# Nanobody mutants against an Ermolyevavirinae PRC-barrel protein

Target, a PRC-barrel domain-containing protein from Ermolyevavirinae: MNKFKCVASSIRPDRNGNAFTLESIKKFENLEKPILVNYDQSRVVGRVTDAEVVDGKLIVSGELVVDITDLFVAPSFRSIDAYVEPDSDTLVHTNIEVMSYGLTTSHSDYEATPVEFLKED

Starting binder, a 123-residue nanobody: QLQLVESGGGLVQAGGSLRLSCTASGFTYAMGWFRQGPGKEREFVASIYWNQRTINYADSVKGRFTISRDNAKNTLYLQMNSLKSEDTAVYYCAANQPVYQGTGDYEGLYDYWGKGTRVTVSS

Co-folded model of the target and the binder:
Amino acid sequence: MNKFKCVASSIRPDRNGNAFTLESIKKFENLEKPILVNYDQSRVVGRVTDAEVVDGKLIVSGELVVDITDLFVAPSFRSIDAYVEPDSDTLVHTNIEVMSYGLTTSHSDYEATPVEFLKED
Amino acid sequence: QLQLVESGGGLVQAGGSLRLSCTASGFTYAMGWFRQGPGKEREFVASIYWNQRTINYADSVKGRFTISRDNAKNTLYLQMNSLKSEDTAVYYCAANQPVYQGTGDYEGLYDYWGKGTRVTVSS
């Protein structure tokens, strides 16, 4: 398993018109979740073992079975409560259920960073 | 369970126009159109996200088809202009409810499908 760290998401509205409130994105904190190919539960390629929101960014670390660069770890979630922000058509998610993460080449969040593989001591 | 019902299919002459609709029984995040022509694999046509601005088209329909959605009515549309015989297919409405921040325009990201509406383009 290859240890990694990256920015997985943020409170900045994404390219697809989704935004988190700080309260909703903090639902990812302290949860361990699988990392999947195509969000397929039968295609597990790693796991997020640590998640923390810092300055409105969801910072995750964990392990991957691959060490391929230029990939993102992107959340999936179900929205429990949301509203449409006036004048922007942004769907602001105020309460969510965390589902999983996907290993992907395409990430909707503007602040997301590619996985950075960490060296063990 | 989310239900998707397409309508608006029919017979039309080449060069003509047709408008498809798809009504969802509840909230959808991404919606799209796929089609399956005779003897062919089902293929992507167009997609649109909740924001109504993130839109993708297959190269074969760019400039001729326009996707749109009315979020107040939970309804997806496909305006098809300058129709060709190769547009003959069963057209399927597709949608998902979970938000996936790793995005794509392929069948694997759509959880719900309609039964389809037939479009036949005659010469």
């Amino acid at each position: 398993m290859n240890k990694f760290k990256c920015v997985a998401s943020s409170i900045r509205p994404d390219r697809n018109g989704n935004a988190f409130t700080l309260e909703s994105i903090k639902k990812f904190e302290n949860l361990e979740k699988p990392i999947l190919v195509n969000y397929d539960q039968s295609r597990v390629v790693g796991r997020v073992t640590d998640a923390e929101v810092v300055d409105g960014k969801l910072i995750v670390s964990g392990e991957l079975v691959v060490d391929i660069t230029d990939l993102f770890v992107a959340p999936s979630f179900r929205s429990i409560d949301a509203y449409v922000e006036p004048d922007s058509d942004t769907l602001v998610h105020t309460n969510i259920e965390v589902m999983s993460y996907g290993l992907t080449t395409s990430h909707s969040d503007y602040e997301a960073t590619p996985v950075e593989f960490l060296k063990e001591d | 369970q989310l239900q998707l019902v397409e309508s608006g299919g029919g017979l039309v002459q080449a060069g003509g126009s047709l408008r498809l609709s798809c009504t969802a029984s509840g909230f959808t995040y991404a919606m799209g159109w796929f089609r399956q022509g005779p003897g062919k694999e089902r293929e992507f046509v167009a997609s649109i996200y909740w924001n109504q601005r993130t839109i993708n088209y297959a190269d074969s329909v760019k400039g001729r088809f326009t996707i749109s959605r009315d979020n107040a009515k939970n309804t997806l549309y496909l305006q098809m202009n300058s129709l060709k015989s190769e547009d003959t297919a069963v057209y399927y409405c597709a949608a998902n409810q979970p938000v996936y921040q790793g995005t794509g325009d392929y069948e694997g990201l759509y959880d719900y499908w309609g039964k389809g509406t037939r479009v036949t383009v005659s010469s």

The site centred on the target strand from Pro75 to Arg78, where binder Val99 paired backbones with target Phe77. Binder Tyr100 and Tyr106 reached the target's Asn38–Tyr39 loop, binder Tyr49 and Asn51 met its Asn16 loop, and binder Trp50 covered its hydrophobic Val84 and Leu91. Numbering is sequential along each chain and follows no antibody scheme. All structures and binding effects here were computed, not observed.

1. Gln97→Asn + Pro98→Ala + Gly108→Arg was predicted to be strongly affinity-enhancing and became the incumbent, the design carried forward. Binder Gln97 had only grazed target Arg78, whereas Asn97 hydrogen-bonded to the backbone of target Ser79, plausibly extending the strand pairing. Ala98 kept proline's contact with target Met99 but not Arg78, and binder Arg108 found no steady partner. Elsewhere, the binder gained contacts with target Ala82, Leu91 and His93, while its Tyr49 and Asn51 left target Asn16.

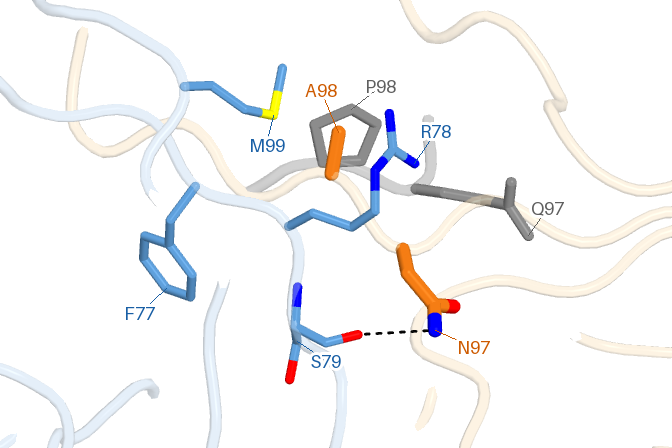
Pro98→Ala and Gln97→Asn near target Phe77, Arg78, Ser79 and Met99, with old side chains gray, new ones orange and target residues blue. Throughout, dashed lines are the polar contacts of just the one model drawn; the text goes by what most predictions agree on, which may be fewer bonds.

2. With Tyr49→Ile + Asn51→Thr + Gln101→Asp, modelled engagement with the target intensified, and all three mutations were kept. The pose shifted, bringing binder Ile49, Thr51, Arg53 and Thr54 onto the target's Asn16 loop. Asp101 gave up glutamine's hydrogen bonds to target Ser9, Asp14 and Pro75, instead lying against Ala74 and bonding to Tyr39 and the Ser108 side chain. The gain could not be assigned to any one mutation.

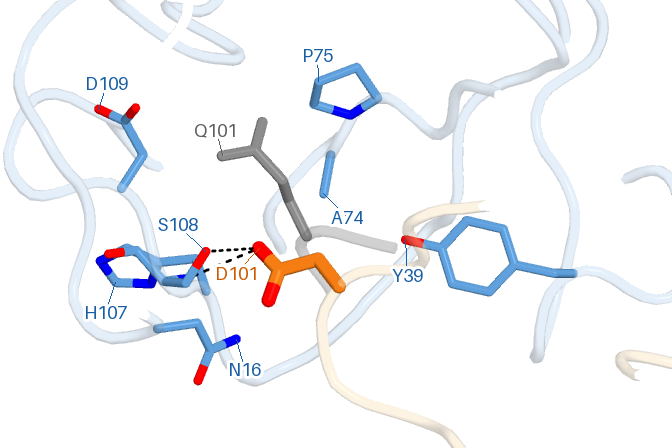
Gln101→Asp among target Tyr39, Ala74, Pro75, His107 and Ser108.

3. The Asn96→Tyr + Asn97→Trp + Tyr106→Phe mutant was predicted to bind far worse and was dropped. Binder Trp97 still touched target Arg78 but lost the hydrogen bonds to it and to Ser79, suggesting that its bulk disturbed the strand pairing. Binder Phe106, lacking a hydroxyl, lost the bond to target Asn38. Binder position 96 stayed out of contact.

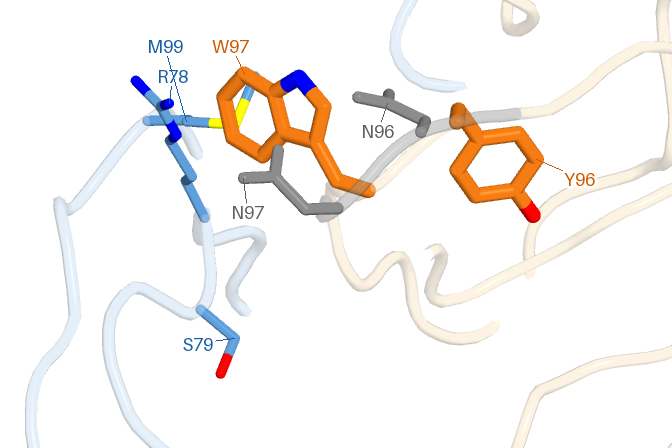
Asn97→Trp and Asn96→Tyr near target Arg78, Ser79 and Met99.

4. Asn97→Tyr + Tyr100→Val left the incumbent as the better predicted binder. Binder Tyr97 kept the backbone pairing with target Ser79 but lost Arg78. Binder Tyr100 had spanned target Tyr39, Ser76 and Met99, of which the shorter valine reached only Tyr39. Either loss could have mattered.

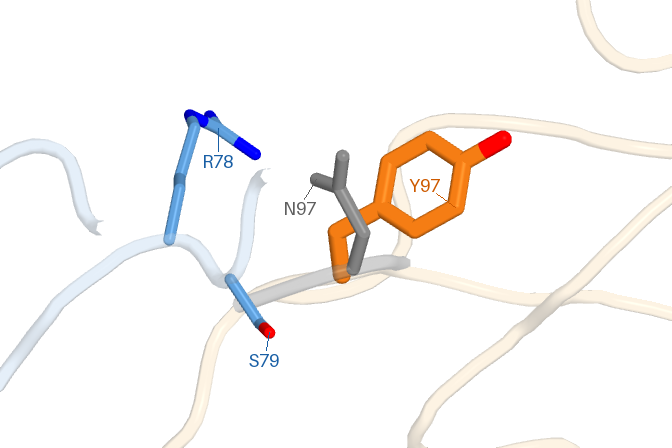
Asn97→Tyr beside target Arg78 and Ser79.

5. With Asn96→Thr + Gly102→Ile, binding was expected to be better, and this mutant became the incumbent. Binder Gly102 had merely brushed target Ser106, while isoleucine settled against target Asn38 and Tyr39. Burying a hydrophobic side chain beside that ring was the likelier source of the gain, since binder Thr96 only skimmed target Arg78, but neither mutation was tried alone.

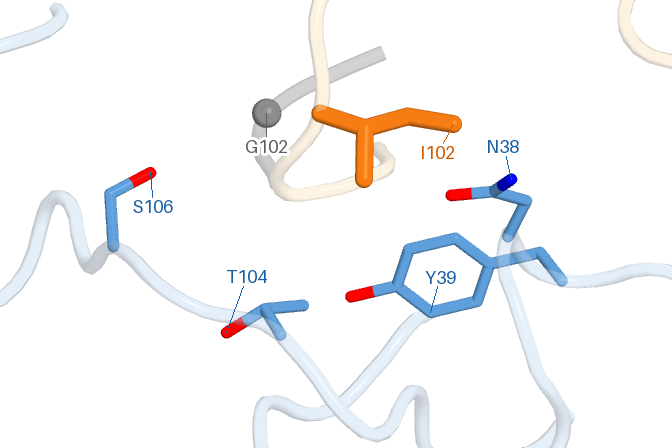
Gly102→Ile with target Asn38, Tyr39, Thr104 and Ser106.

6. Gln52→Gly + Asp105→Thr was computed to be affinity-neutral, and the incumbent stayed. Neither binder position had a steady target contact before or after. Binder Thr51 stopped resting against target Asn16, and binder Arg53 lost its hydrogen bond to target Ser88, at no apparent cost.

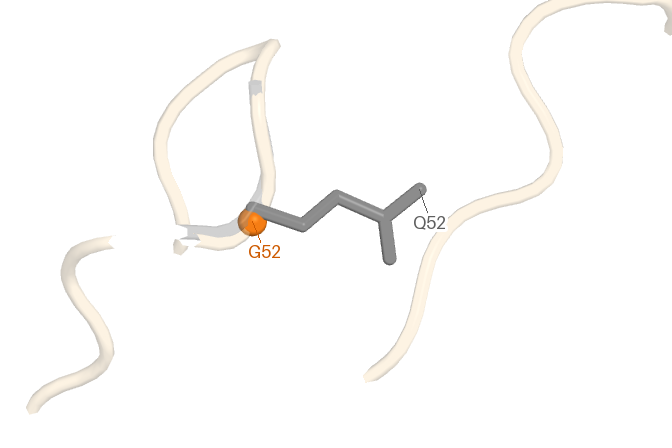
Gln52→Gly, with no target residue close enough to draw.

7. With Phe27→Tyr + Ile102→Leu, predicted engagement remained steady, and neither mutation was kept. Binder position 27 traded contact with target Leu91 for packing and a hydrogen bond at Ser79. Binder Leu102 met target Asn38 and Tyr39 as isoleucine had, suggesting that either aliphatic shape fitted there.

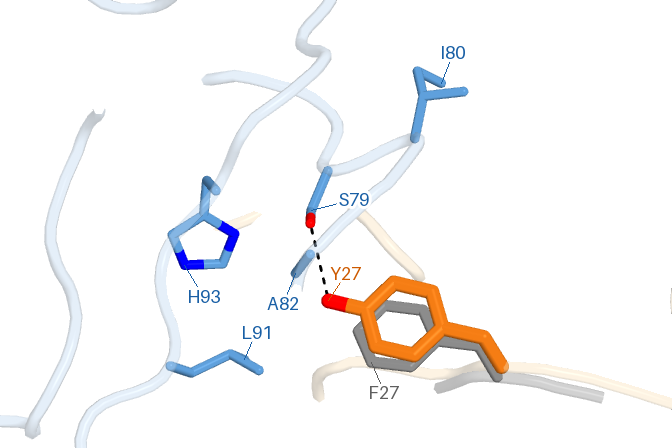
Phe27→Tyr near target Ser79, Ala82, Leu91 and His93.

8. The Ile49→Ser + Asn97→Thr mutant was predicted to bind about as well and was not adopted. Binder Ser49 lost isoleucine's contact with target Asn16, and binder Asp101 lost its bond to target Tyr39. Thr97, small and polar like asparagine, preserved the hydrogen bond to target Arg78 and the backbone pairing with Ser79, which may explain its tolerance.

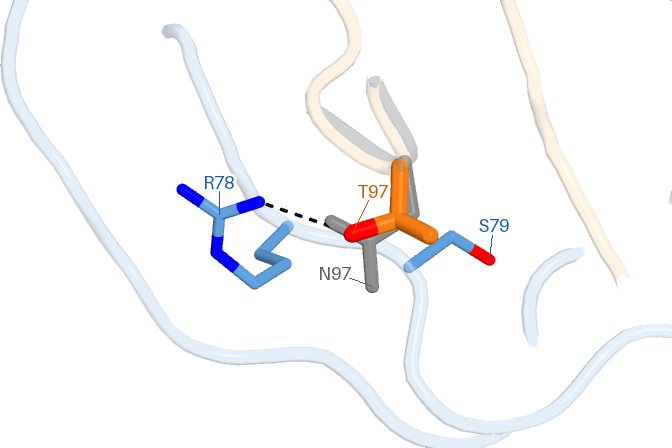
Asn97→Thr beside target Arg78 and Ser79.

9. Phe27→Tyr + Arg53→Lys + Ile102→Leu matched the incumbent in modelled binding without replacing it. Binder Tyr27 and Leu102 behaved as in mutant 7. Lys53 stayed against target Asn16 and Gly17 but lacked arginine's bond to the Ser88 backbone, which again looked dispensable.

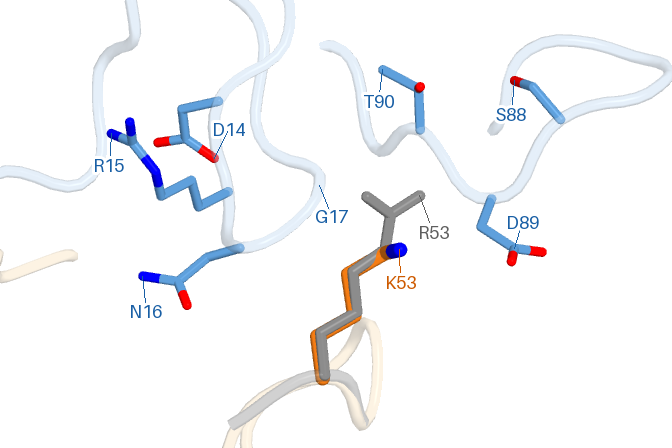
Arg53→Lys near target Asn16, Gly17 and Ser88.

10. With Arg53→His + Asn97→Asp + Asp111→Lys, binding was expected to be far poorer, and the mutant was dropped. Binder Asp111 had formed a salt bridge with target Arg78, which lysine abolished. A new bridge from binder Asp97 to that arginine did not rescue the design, nor did bonds from binder His53 to the target's Arg15–Gly17 backbone. The charge reversal near Arg78 was a plausible cause, though it was not isolated.

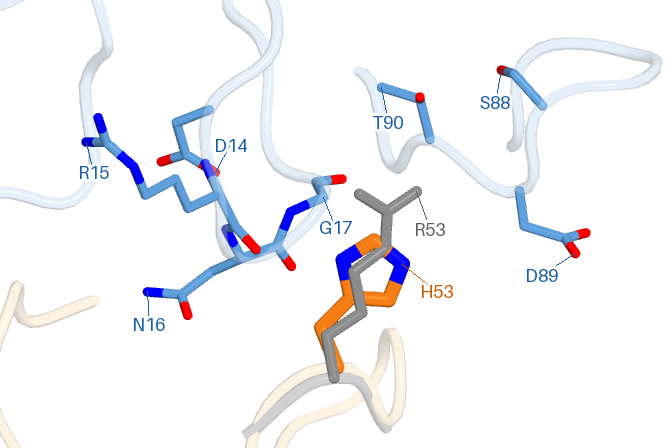
Arg53→His near target Arg15, Asn16, Gly17 and Ser88.

11. Ile49→Thr + Arg108→Gly was predicted to be affinity-reducing, so the incumbent stayed. By now binder Arg108 lay against target Asn38 and Asp40 and bonded to the Asn38 backbone. Glycine lost all of this, although binder Tyr106 picked up target Asp40. Thr49 lost contact with target Asn16, but mutant 8 had tolerated that, pointing to binder position 108 as the likelier cause.

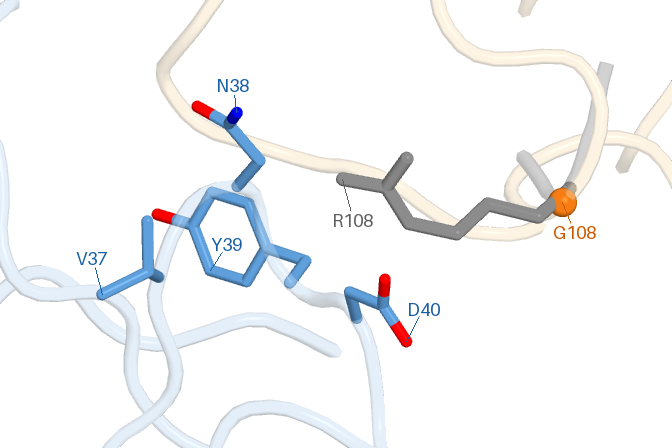
Arg108→Gly beside target Asn38, Tyr39 and Asp40.

12. With Thr51→Asn + Thr54→Ile + Arg108→Gly, modelled engagement faded, and nothing was kept. Binder Asn51 still bonded to the target Asn16 backbone but moved its packing to Asp89. Binder Ile54 touched target Asn16 without threonine's hydrogen bond. Gly108 again abandoned target Asn38 and Asp40, a loss shared with mutant 11 that probably contributed.

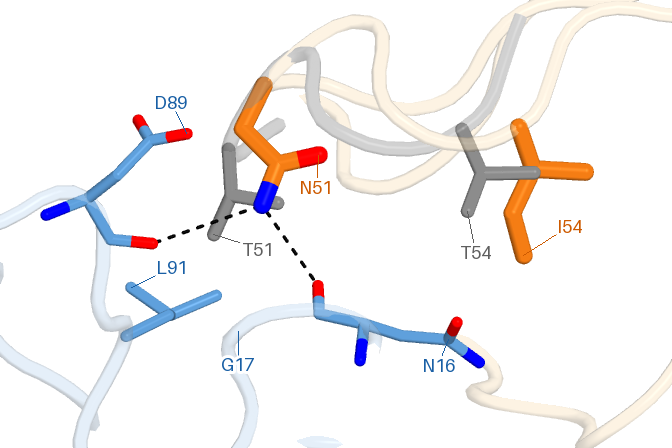
Thr51→Asn and Thr54→Ile near target Asn16, Gly17, Asp89 and Leu91.

13. The Trp50→Tyr + Gly104→Tyr mutant was predicted to bind better and became the incumbent. Binder Tyr50 covered target Val84 and Leu91 just as tryptophan had, and binder position 104 had no steady partner in either form. The contacts did not explain the gain.

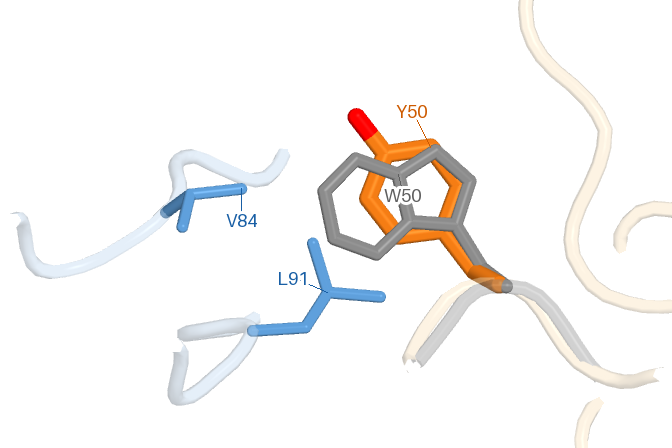
Trp50→Tyr with target Val84 and Leu91.

14. Tyr50→Pro + Tyr100→Val left the incumbent ahead in predicted binding. Binder Pro50 kept target Leu91 but lost Val84, and binder Val100 again fell short of target Ser76 and Met99. Binder Asn97 also shed hydrogen bonds to the target strand. Both smaller residues presumably exposed surface that the aromatic rings had covered.

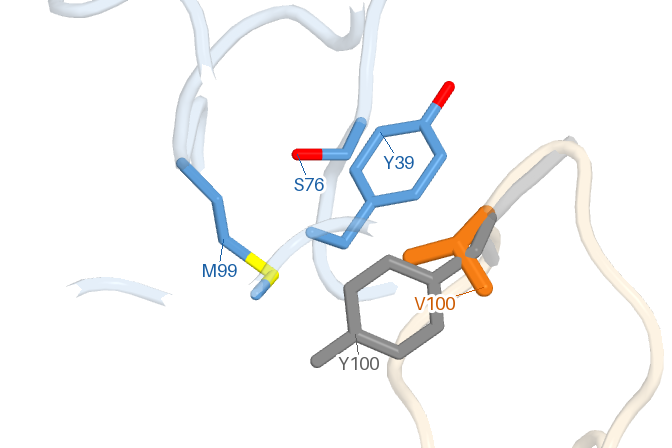
Tyr100→Val near target Tyr39, Ser76 and Met99.

15. With Tyr100→Ile + Asp101→Met + Arg108→Lys, binding was expected to be much poorer, and the mutant was dropped. Binder Ile100, like valine, reached only target Tyr39. Binder Lys108 kept the salt bridge that arginine now made with target Asp40, but lost the bonds to the Asn38 and Tyr39 backbone. Met101 found new contacts with target Asp14, Phe20, Pro75 and Phe77, yet binder Asn97 and Ile102 lost some of theirs, suggesting that the binder loop had been displaced.

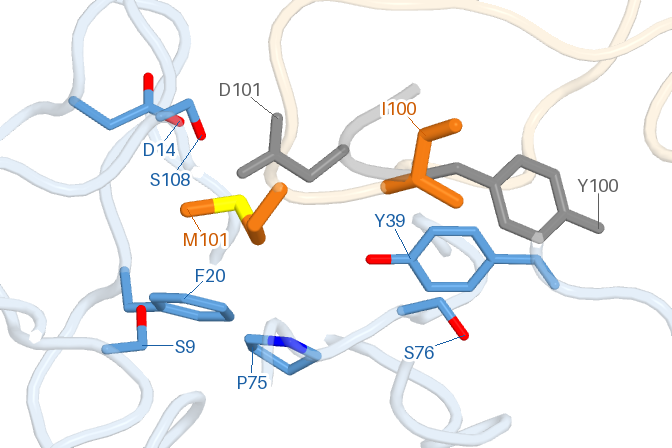
Asp101→Met and Tyr100→Ile among target Asp14, Phe20, Tyr39, Pro75 and Ser76.

16. Ile49→Thr + Arg108→Tyr was computed to be affinity-neutral and was not adopted. Binder Thr49 again lost target Asn16. Tyr108 had no salt bridge, but still lay against target Asp40 and bonded to the Asn38 backbone. The contrast with mutant 11 suggested that reaching this loop mattered more than carrying a charge.

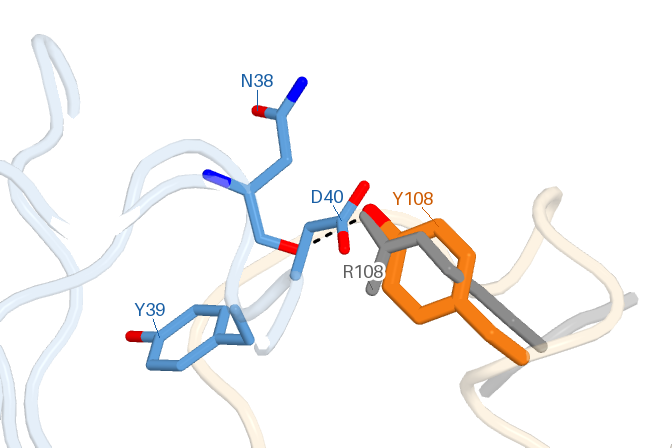
Arg108→Tyr beside target Asn38, Tyr39 and Asp40.

17. With Arg53→Val + Asp105→Thr + Tyr110→Phe, predicted engagement held steady, and the incumbent stayed. Binder Val53 retained target Asn16 while losing Gly17 and Ser88, so arginine's reach seemed unnecessary. Binder positions 105 and 110 made no lasting target contact before or after.

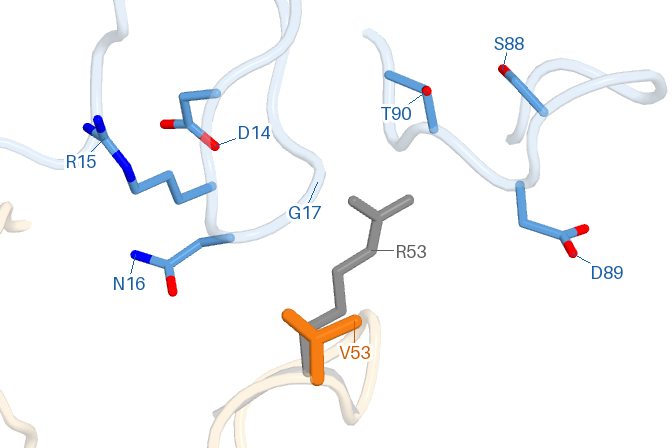
Arg53→Val near target Asn16, Gly17 and Ser88.

18. The Tyr50→Arg + Arg108→Phe mutant was predicted to bind about as well and was not kept. Binder Arg50 lost target Val84 but held Leu91, which binder Thr51 now also touched. Phe108 rested against target Asn38 and Asp40 without arginine's hydrogen bonds or salt bridge, again suggesting that packing was enough there.

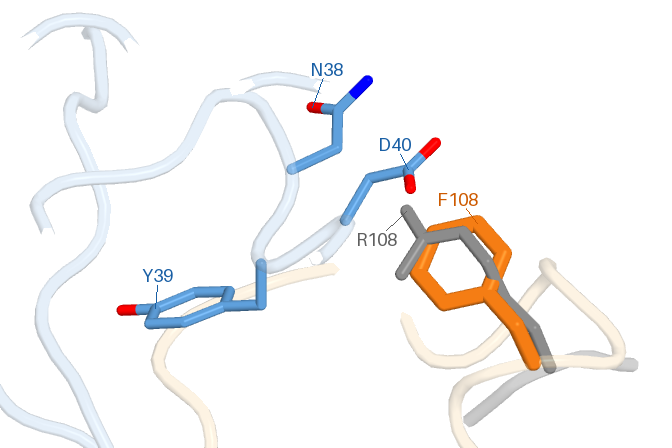
Arg108→Phe beside target Asn38, Tyr39 and Asp40.

The best design overall was mutant 13: QLQLVESGGGLVQAGGSLRLSCTASGFTYAMGWFRQGPGKEREFVASIIYTQRTINYADSVKGRFTISRDNAKNTLYLQMNSLKSEDTAVYYCAATNAVYDITYDYERLYDYWGKGTRVTVSS

It carried Tyr49→Ile + Trp50→Tyr + Asn51→Thr + Asn96→Thr + Gln97→Asn + Pro98→Ala + Gln101→Asp + Gly102→Ile + Gly104→Tyr + Gly108→Arg. It was predicted to bind far better than the starting nanobody, with a confidently modelled interface.

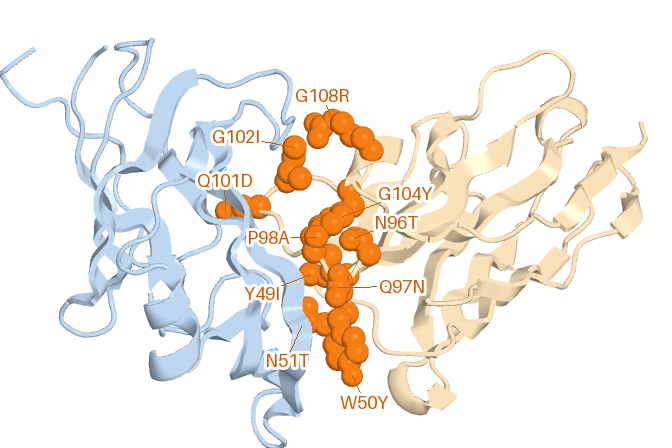
The final complex, with the target pale blue, the binder pale orange and side chains that differ from the start as orange spheres.

The predictions favored a binder that paired its backbone at positions 97 and 99 with target Ser79 and Phe77. A small, neutral, polar side chain at 97, Asn or Thr, suited target Arg78, as did an acidic residue at binder 111. Around the target's Asn38–Asp40 loop, they favored binder Tyr100, which also reached target Ser76 and Met99, an aliphatic Ile or Leu at 102, and a large Arg, Tyr or Phe at 108. The best design also placed Asp101 by target Ser108, Thr51 and Thr54 by target Asn16, and Tyr50 over target Val84 and Leu91, although arginine was tolerated at 50. Binder positions 27, 49, 52, 53, 105 and 110 appeared permissive.

The predictions disfavored bulky aromatics at binder 97, Val or Ile at 100, glycine at 108, and mutants carrying Pro50, Met101 or Lys111. Because mutations always came in combination, each of these preferences remained an inference.